The target is small ribosomal subunit protein uS9.

Target sequence: MQKKQKEPIQSVQVFGRKKSATAVAYCKRGRGNLRVNGRPLELVEPRVLQYKLQEPILLLGKEKFSGVDIRVRVNGGGHVAQIYAIRQAISKALVAYYQKYVDEASKKEVKDILIQYDRTLLVADPRRCEPKKFGGPGARARYQKSYR

Starting minibinder sequence: QSYVDRYVAYADEAESEAALVTVLNRFFAVLDRVMEEAEEDEEELEREEDEAFDAFADRFIRRMREIQQ

The predicted pose of the binder on its target:
Amino acid sequence: MQKKQKEPIQSVQVFGRKKSATAVAYCKRGRGNLRVNGRPLELVEPRVLQYKLQEPILLLGKEKFSGVDIRVRVNGGGHVAQIYAIRQAISKALVAYYQKYVDEASKKEVKDILIQYDRTLLVADPRRCEPKKFGGPGARARYQKSYR
Amino acid sequence: QSYVDRYVAYADEAESEAALVTVLNRFFAVLDRVMEEAEEDEEELEREEDEAFDAFADRFIRRMREIQQ
Repeated sequence: MQKKQKEPIQSVQVFGRKKSATAVAYCKRGRGNLRVNGRPLELVEPRVLQYKLQEPILLLGKEKFSGVDIRVRVNGGGHVAQIYAIRQAISKALVAYYQKYVDEASKKEVKDILIQYDRTLLVADPRRCEPKKFGGPGARARYQKSYR
Repeated sequence: QSYVDRYVAYADEAESEAALVTVLNRFFAVLDRVMEEAEEDEEELEREEDEAFDAFADRFIRRMREIQQ
């Protein structure tokens, strides 16, 4: 086939966050390549956190990732926060890819496995962004104006 | 690439997380179209895609931190 007649690119883009760390993930149809800041996922430091970083892959199995390539760019925060941001970005990317390009049943299977293990793989850690930081609905609703 | 610079500028101008996410989605829609229409071989295109992704993603991350503060 001529290169000019290529198939449309099947991709999704998402981001993950933990404290001040942000990770952007770009996931497209591919061969299972996972990269972070230009390096293979397996080379991301620190090594002691590799098991935490690999949780989405270990939980779902490599075959669930074998049809996608995921590129991640991460910055901000410290080492631990970055690992959490990366793992969240990867998890969100796979779920979004399955929803858009595979089917809802497969997406639900993947999402349920991840959430049952650790909800922070798909949503922000509530301990960091906990709503109780802002005083509550009935507790001095007026104070938000006096503090801003 | 002029579209990369343009979307980097749009990210710098975003004043909310929602606006920044909109810029993110539009950038990748343009990136996909540029890569679909390009005539270079696959290895050159992958390198160009990586460069565009890295440039935009770095600015997105920087801007997201600024908005959070």

All structures and mutation effects described here are computational predictions, not measurements.

The first step is F53Y. In helix 3 of the binder, Phe53 rests against the target's Val24, Tyr26, Arg71, Val72 and Arg73. The variant is predicted to bind worse than its parent, the best design so far, and is dropped. It has no reliable placement on the target. The added hydroxyl may be costly to bury against these strands without a hydrogen-bond partner.

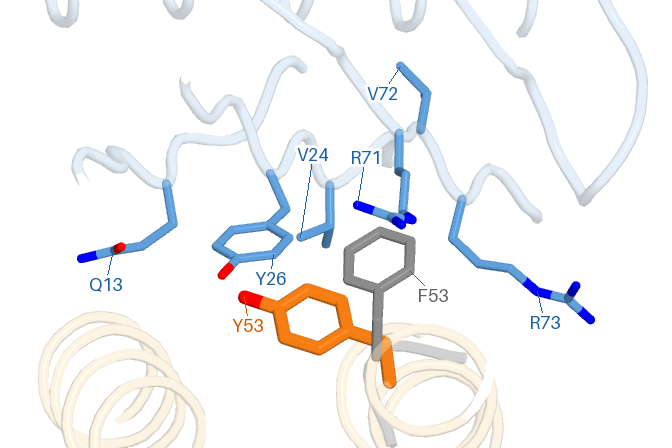
F53Y overlaid on the parent's pose, with the old side chain gray, the new one orange and target residues, including Val24, Tyr26 and Arg71, blue. Dashes in these pictures mark polar contacts in a single prediction; the description keeps to bonds found in a majority of the models.

F60Y makes the same substitution two turns along the helix, where the binder's Phe60 touches target Phe15 and Val24. The predicted effect is negative, and the parent stays. The binding geometry becomes uncertain, perhaps because a hydroxyl is a poor match for these nonpolar partners.

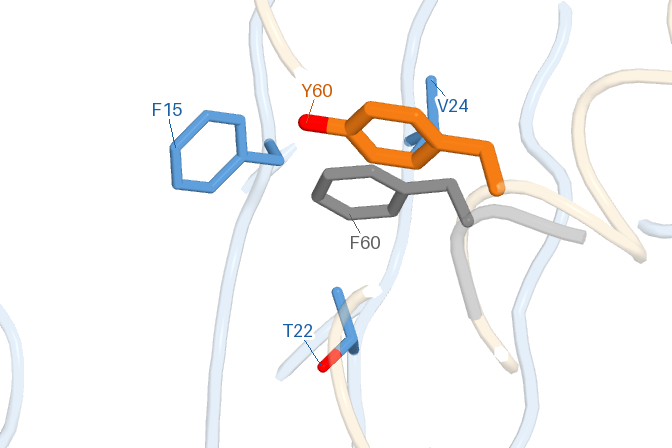
F60Y beside target Phe15, Thr22 and Val24.

In helix 2, D32E lengthens an acidic side chain that lies against target Ile9 and hydrogen-bonds to Ser11 and Tyr26. The variant comes out behind in the prediction and is set aside. No clear binding mode emerges. Since the charge is conserved, the likely problem is reach: an extra methylene could carry the carboxylate past both hydroxyls.

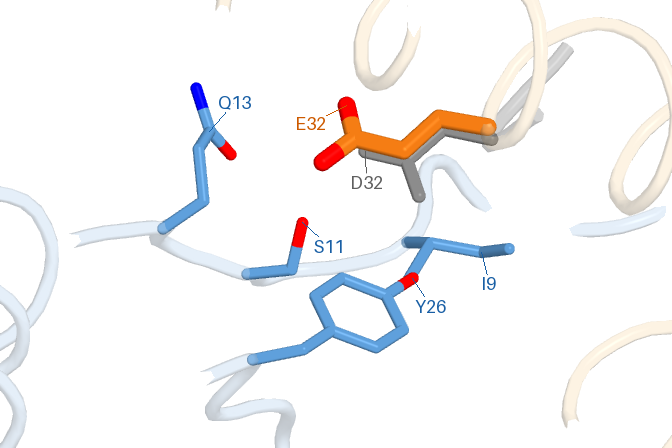
D32E with target Ile9, Ser11 and Tyr26.

E36T shortens the binder's Glu36, which runs along target Pro8 and Ile9 and hydrogen-bonds to the Ile9 backbone. The mutation is expected to hurt and is not kept. The modelled complex is poorly defined, and threonine is probably too short to reach the backbone of this target loop.

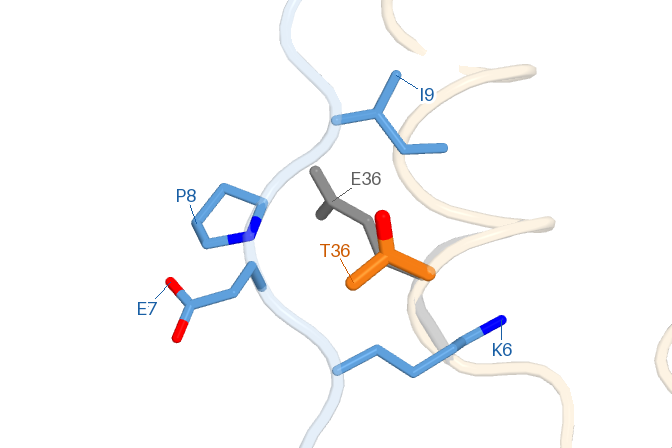
E36T superimposed on the parent's pose near target Pro8 and Ile9.

I61M alters a helix 3 residue that sits against target Thr22, Val24, Arg73, Val74 and Asn75. It is predicted to weaken binding, so isoleucine stays. The variant cannot be placed with confidence. Methionine is also hydrophobic, but its flexible chain may fit this surface less snugly than a compact, branched one.

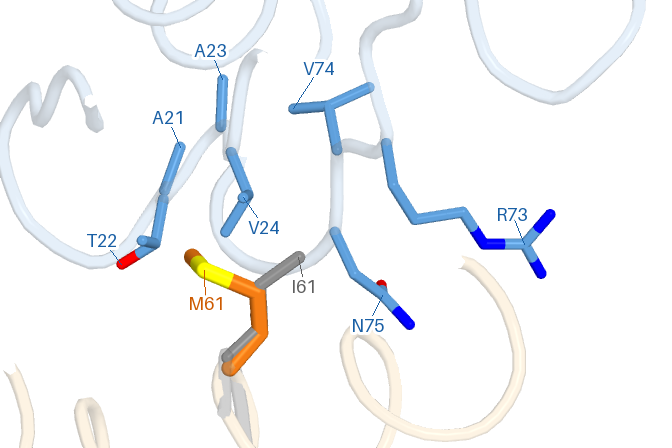
I61M laid over the parent's pose, with target Thr22, Val24, Arg73 and Asn75.

F60W enlarges the binder ring that meets target Phe15 and Val24. The variant comes out ahead in the prediction and becomes the parent. Trp60 keeps both partners, and the binder's Phe28 now also touches Val24. Taken with F60Y, this suggests that the patch rewards more aromatic surface but not a projecting hydroxyl.

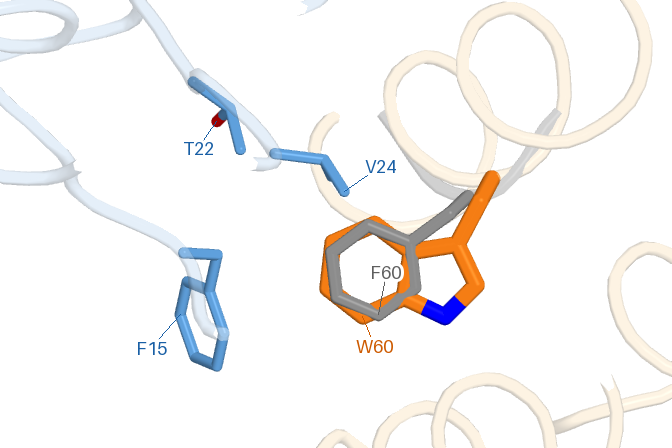
F60W next to target Phe15, Thr22 and Val24.

With Trp60 in place, F53L removes the ring lying across target Val24, Tyr26 and Arg71 to Arg73. Predicted binding is far worse, and the mutation is discarded. No dependable pose remains. Leucine probably cannot cover the same area as a flat ring, and since tyrosine also falls short, the site appears to favor a side chain that is both aromatic and nonpolar.

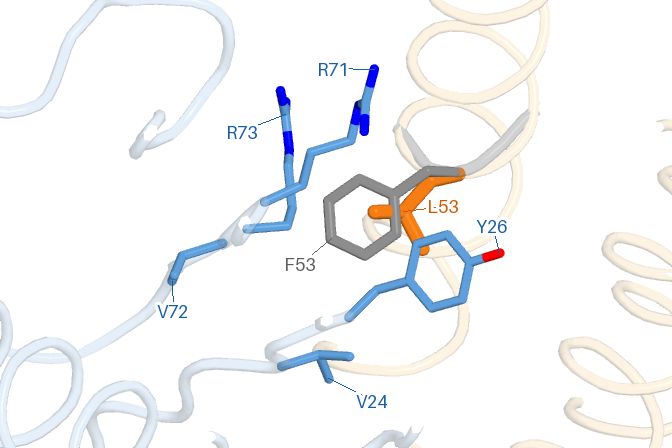
F53L on the parent's pose, among target Val24, Tyr26, Arg71, Val72 and Arg73.

E36L puts a hydrocarbon side chain where the binder's Glu36 meets target Pro8 and Ile9. The predicted effect is strongly negative, and glutamate is retained. The variant's position on the target is unresolved. Leucine could offer packing, but its side chain cannot hydrogen-bond to the Ile9 backbone. Together with E36T, this points to a need for both length and a polar tip.

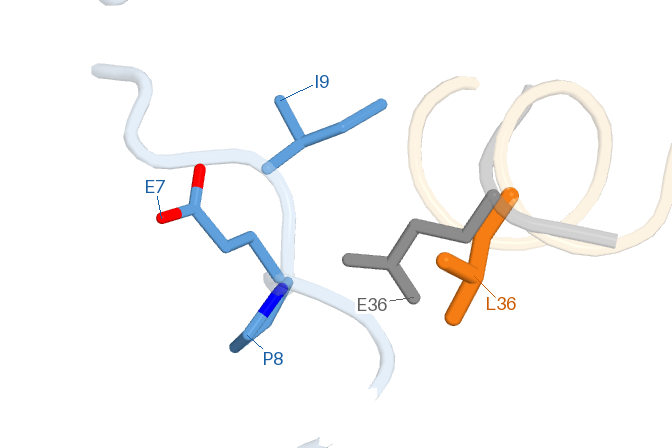
E36L overlaid on the parent's pose beside target Glu7, Pro8 and Ile9.

I61Y introduces a large ring where the binder's Ile61 touches target Thr22, Val24 and Arg73 to Asn75. The variant is predicted to bind worse and is not carried forward. The binder adopts a different pose, with Tyr61 against target Val48. Tyrosine may not fit the original site, which, as the methionine result also suggests, seems selective for shape.

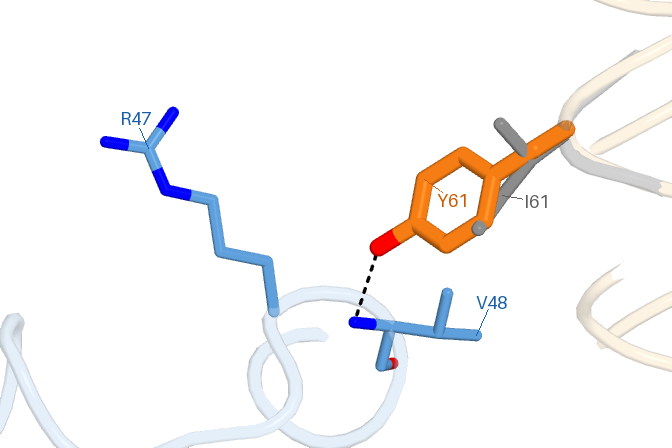
I61Y near target Arg47 and Val48, with the parent laid onto the new pose.

D58N neutralizes Asp58 of helix 3, which forms a salt bridge with target Arg73. The variant falls far behind in the prediction, leaving the parent unchanged. It yields no trustworthy complex. Asparagine is nearly the same size as aspartate, so the lost charge is the likely cause. The bridge may also steady Arg73 for the binder's Phe53, Ala57 and Ile61, which all lean on it.

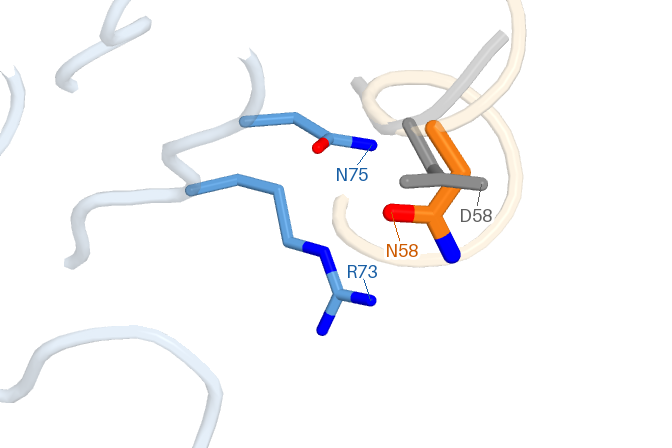
D58N superimposed on the parent's pose, with target Arg73 and Asn75.

D32L replaces the binder aspartate that touches target Ile9 and hydrogen-bonds to Ser11 and Tyr26. It is expected to hurt greatly and is rejected. The prediction settles on no firm arrangement. Leucine resembles aspartate in outline but offers the two hydroxyls no partner. With D32E, this implies that polarity and length both matter here.

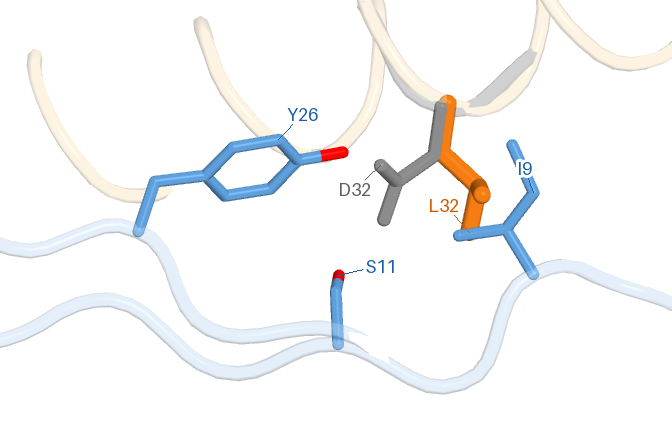
D32L placed on the parent's pose near target Ile9, Ser11 and Tyr26.

E49V changes a helix 3 glutamate that lies against target Tyr26 and Lys28, hydrogen-bonds to Tyr26 and forms salt bridges with Lys28 and Arg71. The mutation is predicted to weaken binding and is dropped. The pose is too uncertain for new contacts to be read. A short, neutral valine presumably leaves this basic patch less well compensated.

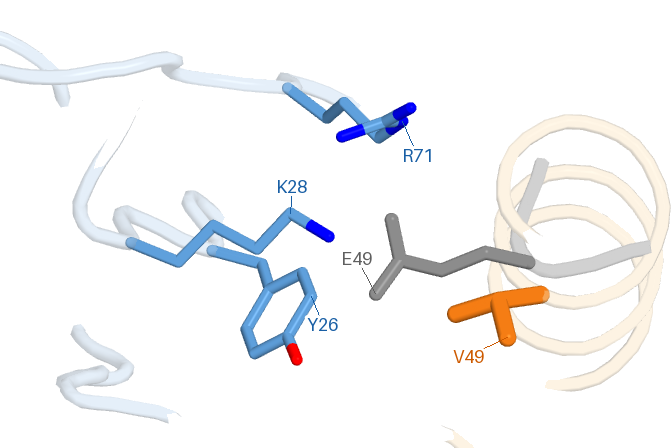
E49V overlaid on the parent's pose, with target Tyr26, Lys28 and Arg71.

E17N removes the charge from Glu17 of helix 2, the salt-bridge partner of target Arg17. Predicted binding is about the same, and the parent is kept. Asn17 only grazes Arg17, while the binder's Gln68 gains a hydrogen bond to that arginine and its Met35 loses contact with target Ile9. Either this salt bridge contributes little or the new hydrogen bond makes up for it.

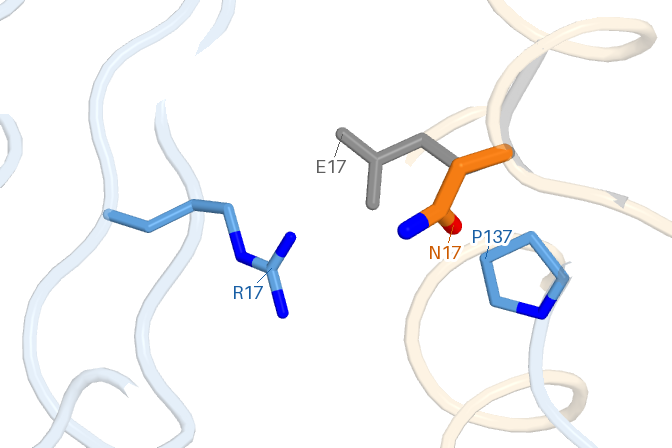
E17N with target Arg17 and Pro137, the parent superimposed on the new pose.

L45T places a smaller, more polar residue at a helix 3 position that has no persistent contact with the target. The variant comes out far ahead in the prediction and becomes the parent, now carrying F60W+L45T. Thr45 makes no lasting contact either, and the binder loses packing between its Met35 and target Ile9 and between its Glu49 and target Lys28. The contacts do not explain the gain; an effect on the binder's own conformation is possible.

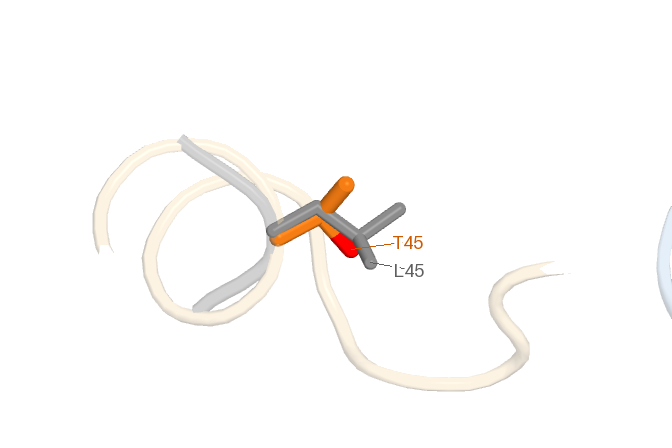
L45T with the parent laid onto the new pose and no target residue near enough to draw.

F28V shrinks a helix 2 residue that spans target Gln13, Val24 and Tyr26. The variant is predicted to bind far worse, so phenylalanine stays. No convincing placement is found. Valine probably leaves a gap in the middle of the interface, and its β-branching is also less suited to a helix.

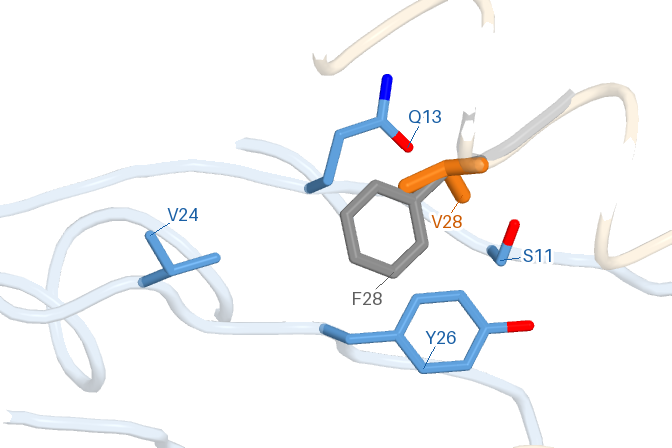
F28V on the parent's pose, facing target Ser11, Gln13, Val24 and Tyr26.

L31M gives a longer, unbranched side chain to a helix 2 position that touches target Tyr26. The predicted effect is strongly positive, and the mutation joins the parent. Met31 still rests on Tyr26, and the binder's Glu49 regains its packing against target Lys28. The flexible thioether may fit the aromatic ring better, although such modest contact changes only partly account for so large a gain.

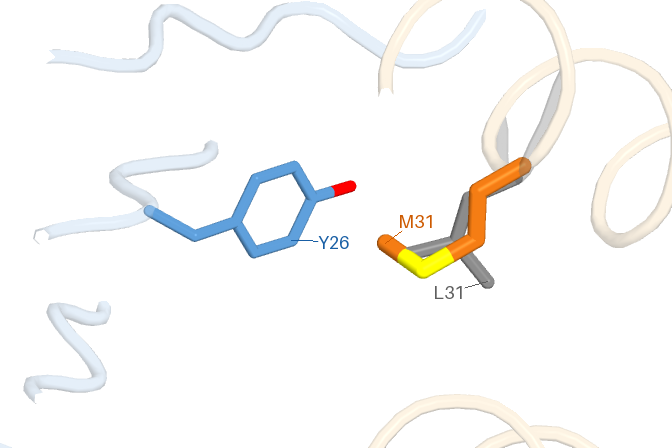
L31M beside target Tyr26.

Q68L makes a hydrophobic residue of the binder's Gln68, which lies near the end of helix 3 and only brushes target Arg17 and Lys19. It is predicted to weaken binding greatly and is not adopted. Leu68 does pack against Arg17, so an added contact need not mean a better design. A polar residue may suit this charged edge better, though the contacts leave the size of the loss unexplained.

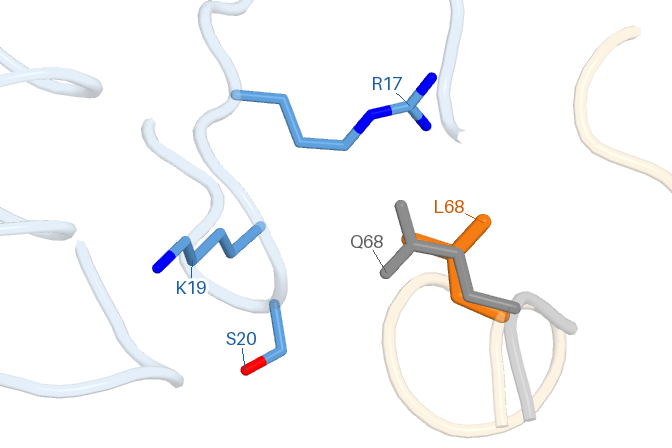
Q68L with target Arg17, Lys19 and Ser20.

The best design overall is L31M+L45T+F60W. It is predicted to bind far better than the starting design, and its interface is modelled with confidence.

Final sequence: QSYVDRYVAYADEAESEAALVTVLNRFFAVMDRVMEEAEEDEEETEREEDEAFDAFADRWIRRMREIQQ

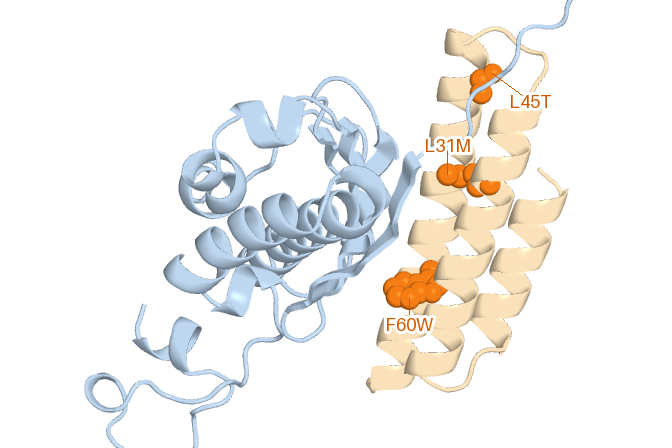
The whole final complex, with the target pale blue, the binder pale orange and the side chains that differ from the start shown as orange spheres.

Against this target, the predictions favor two helices that lay hydrophobic side chains across the strands bearing Phe15, Val24, Tyr26 and Arg71 to Asn75. On the binder, that means phenylalanine at 28 and 53, tryptophan at 60, a compact isoleucine at 61 and methionine at 31. Smaller aliphatic residues at 28 or 53, ring hydroxyls at 53 or 60, and longer or bulkier side chains at 61 are disfavored among the variants tried.

Around this core, the predictions favor well-placed acids on the binder: Asp32 for the target's Ser11 and Tyr26 hydroxyls, Glu36 for its Ile9 backbone, Glu49 for its Lys28 and Arg71, and Asp58 for its Arg73. Neutral replacements at these positions are expected to hurt, as is lengthening Asp32, whereas the charge of binder Glu17 appears dispensable. Away from the core, leucine is disfavored relative to glutamine at binder position 68 and to threonine at 45, where a residue with no persistent target contact has a large predicted effect.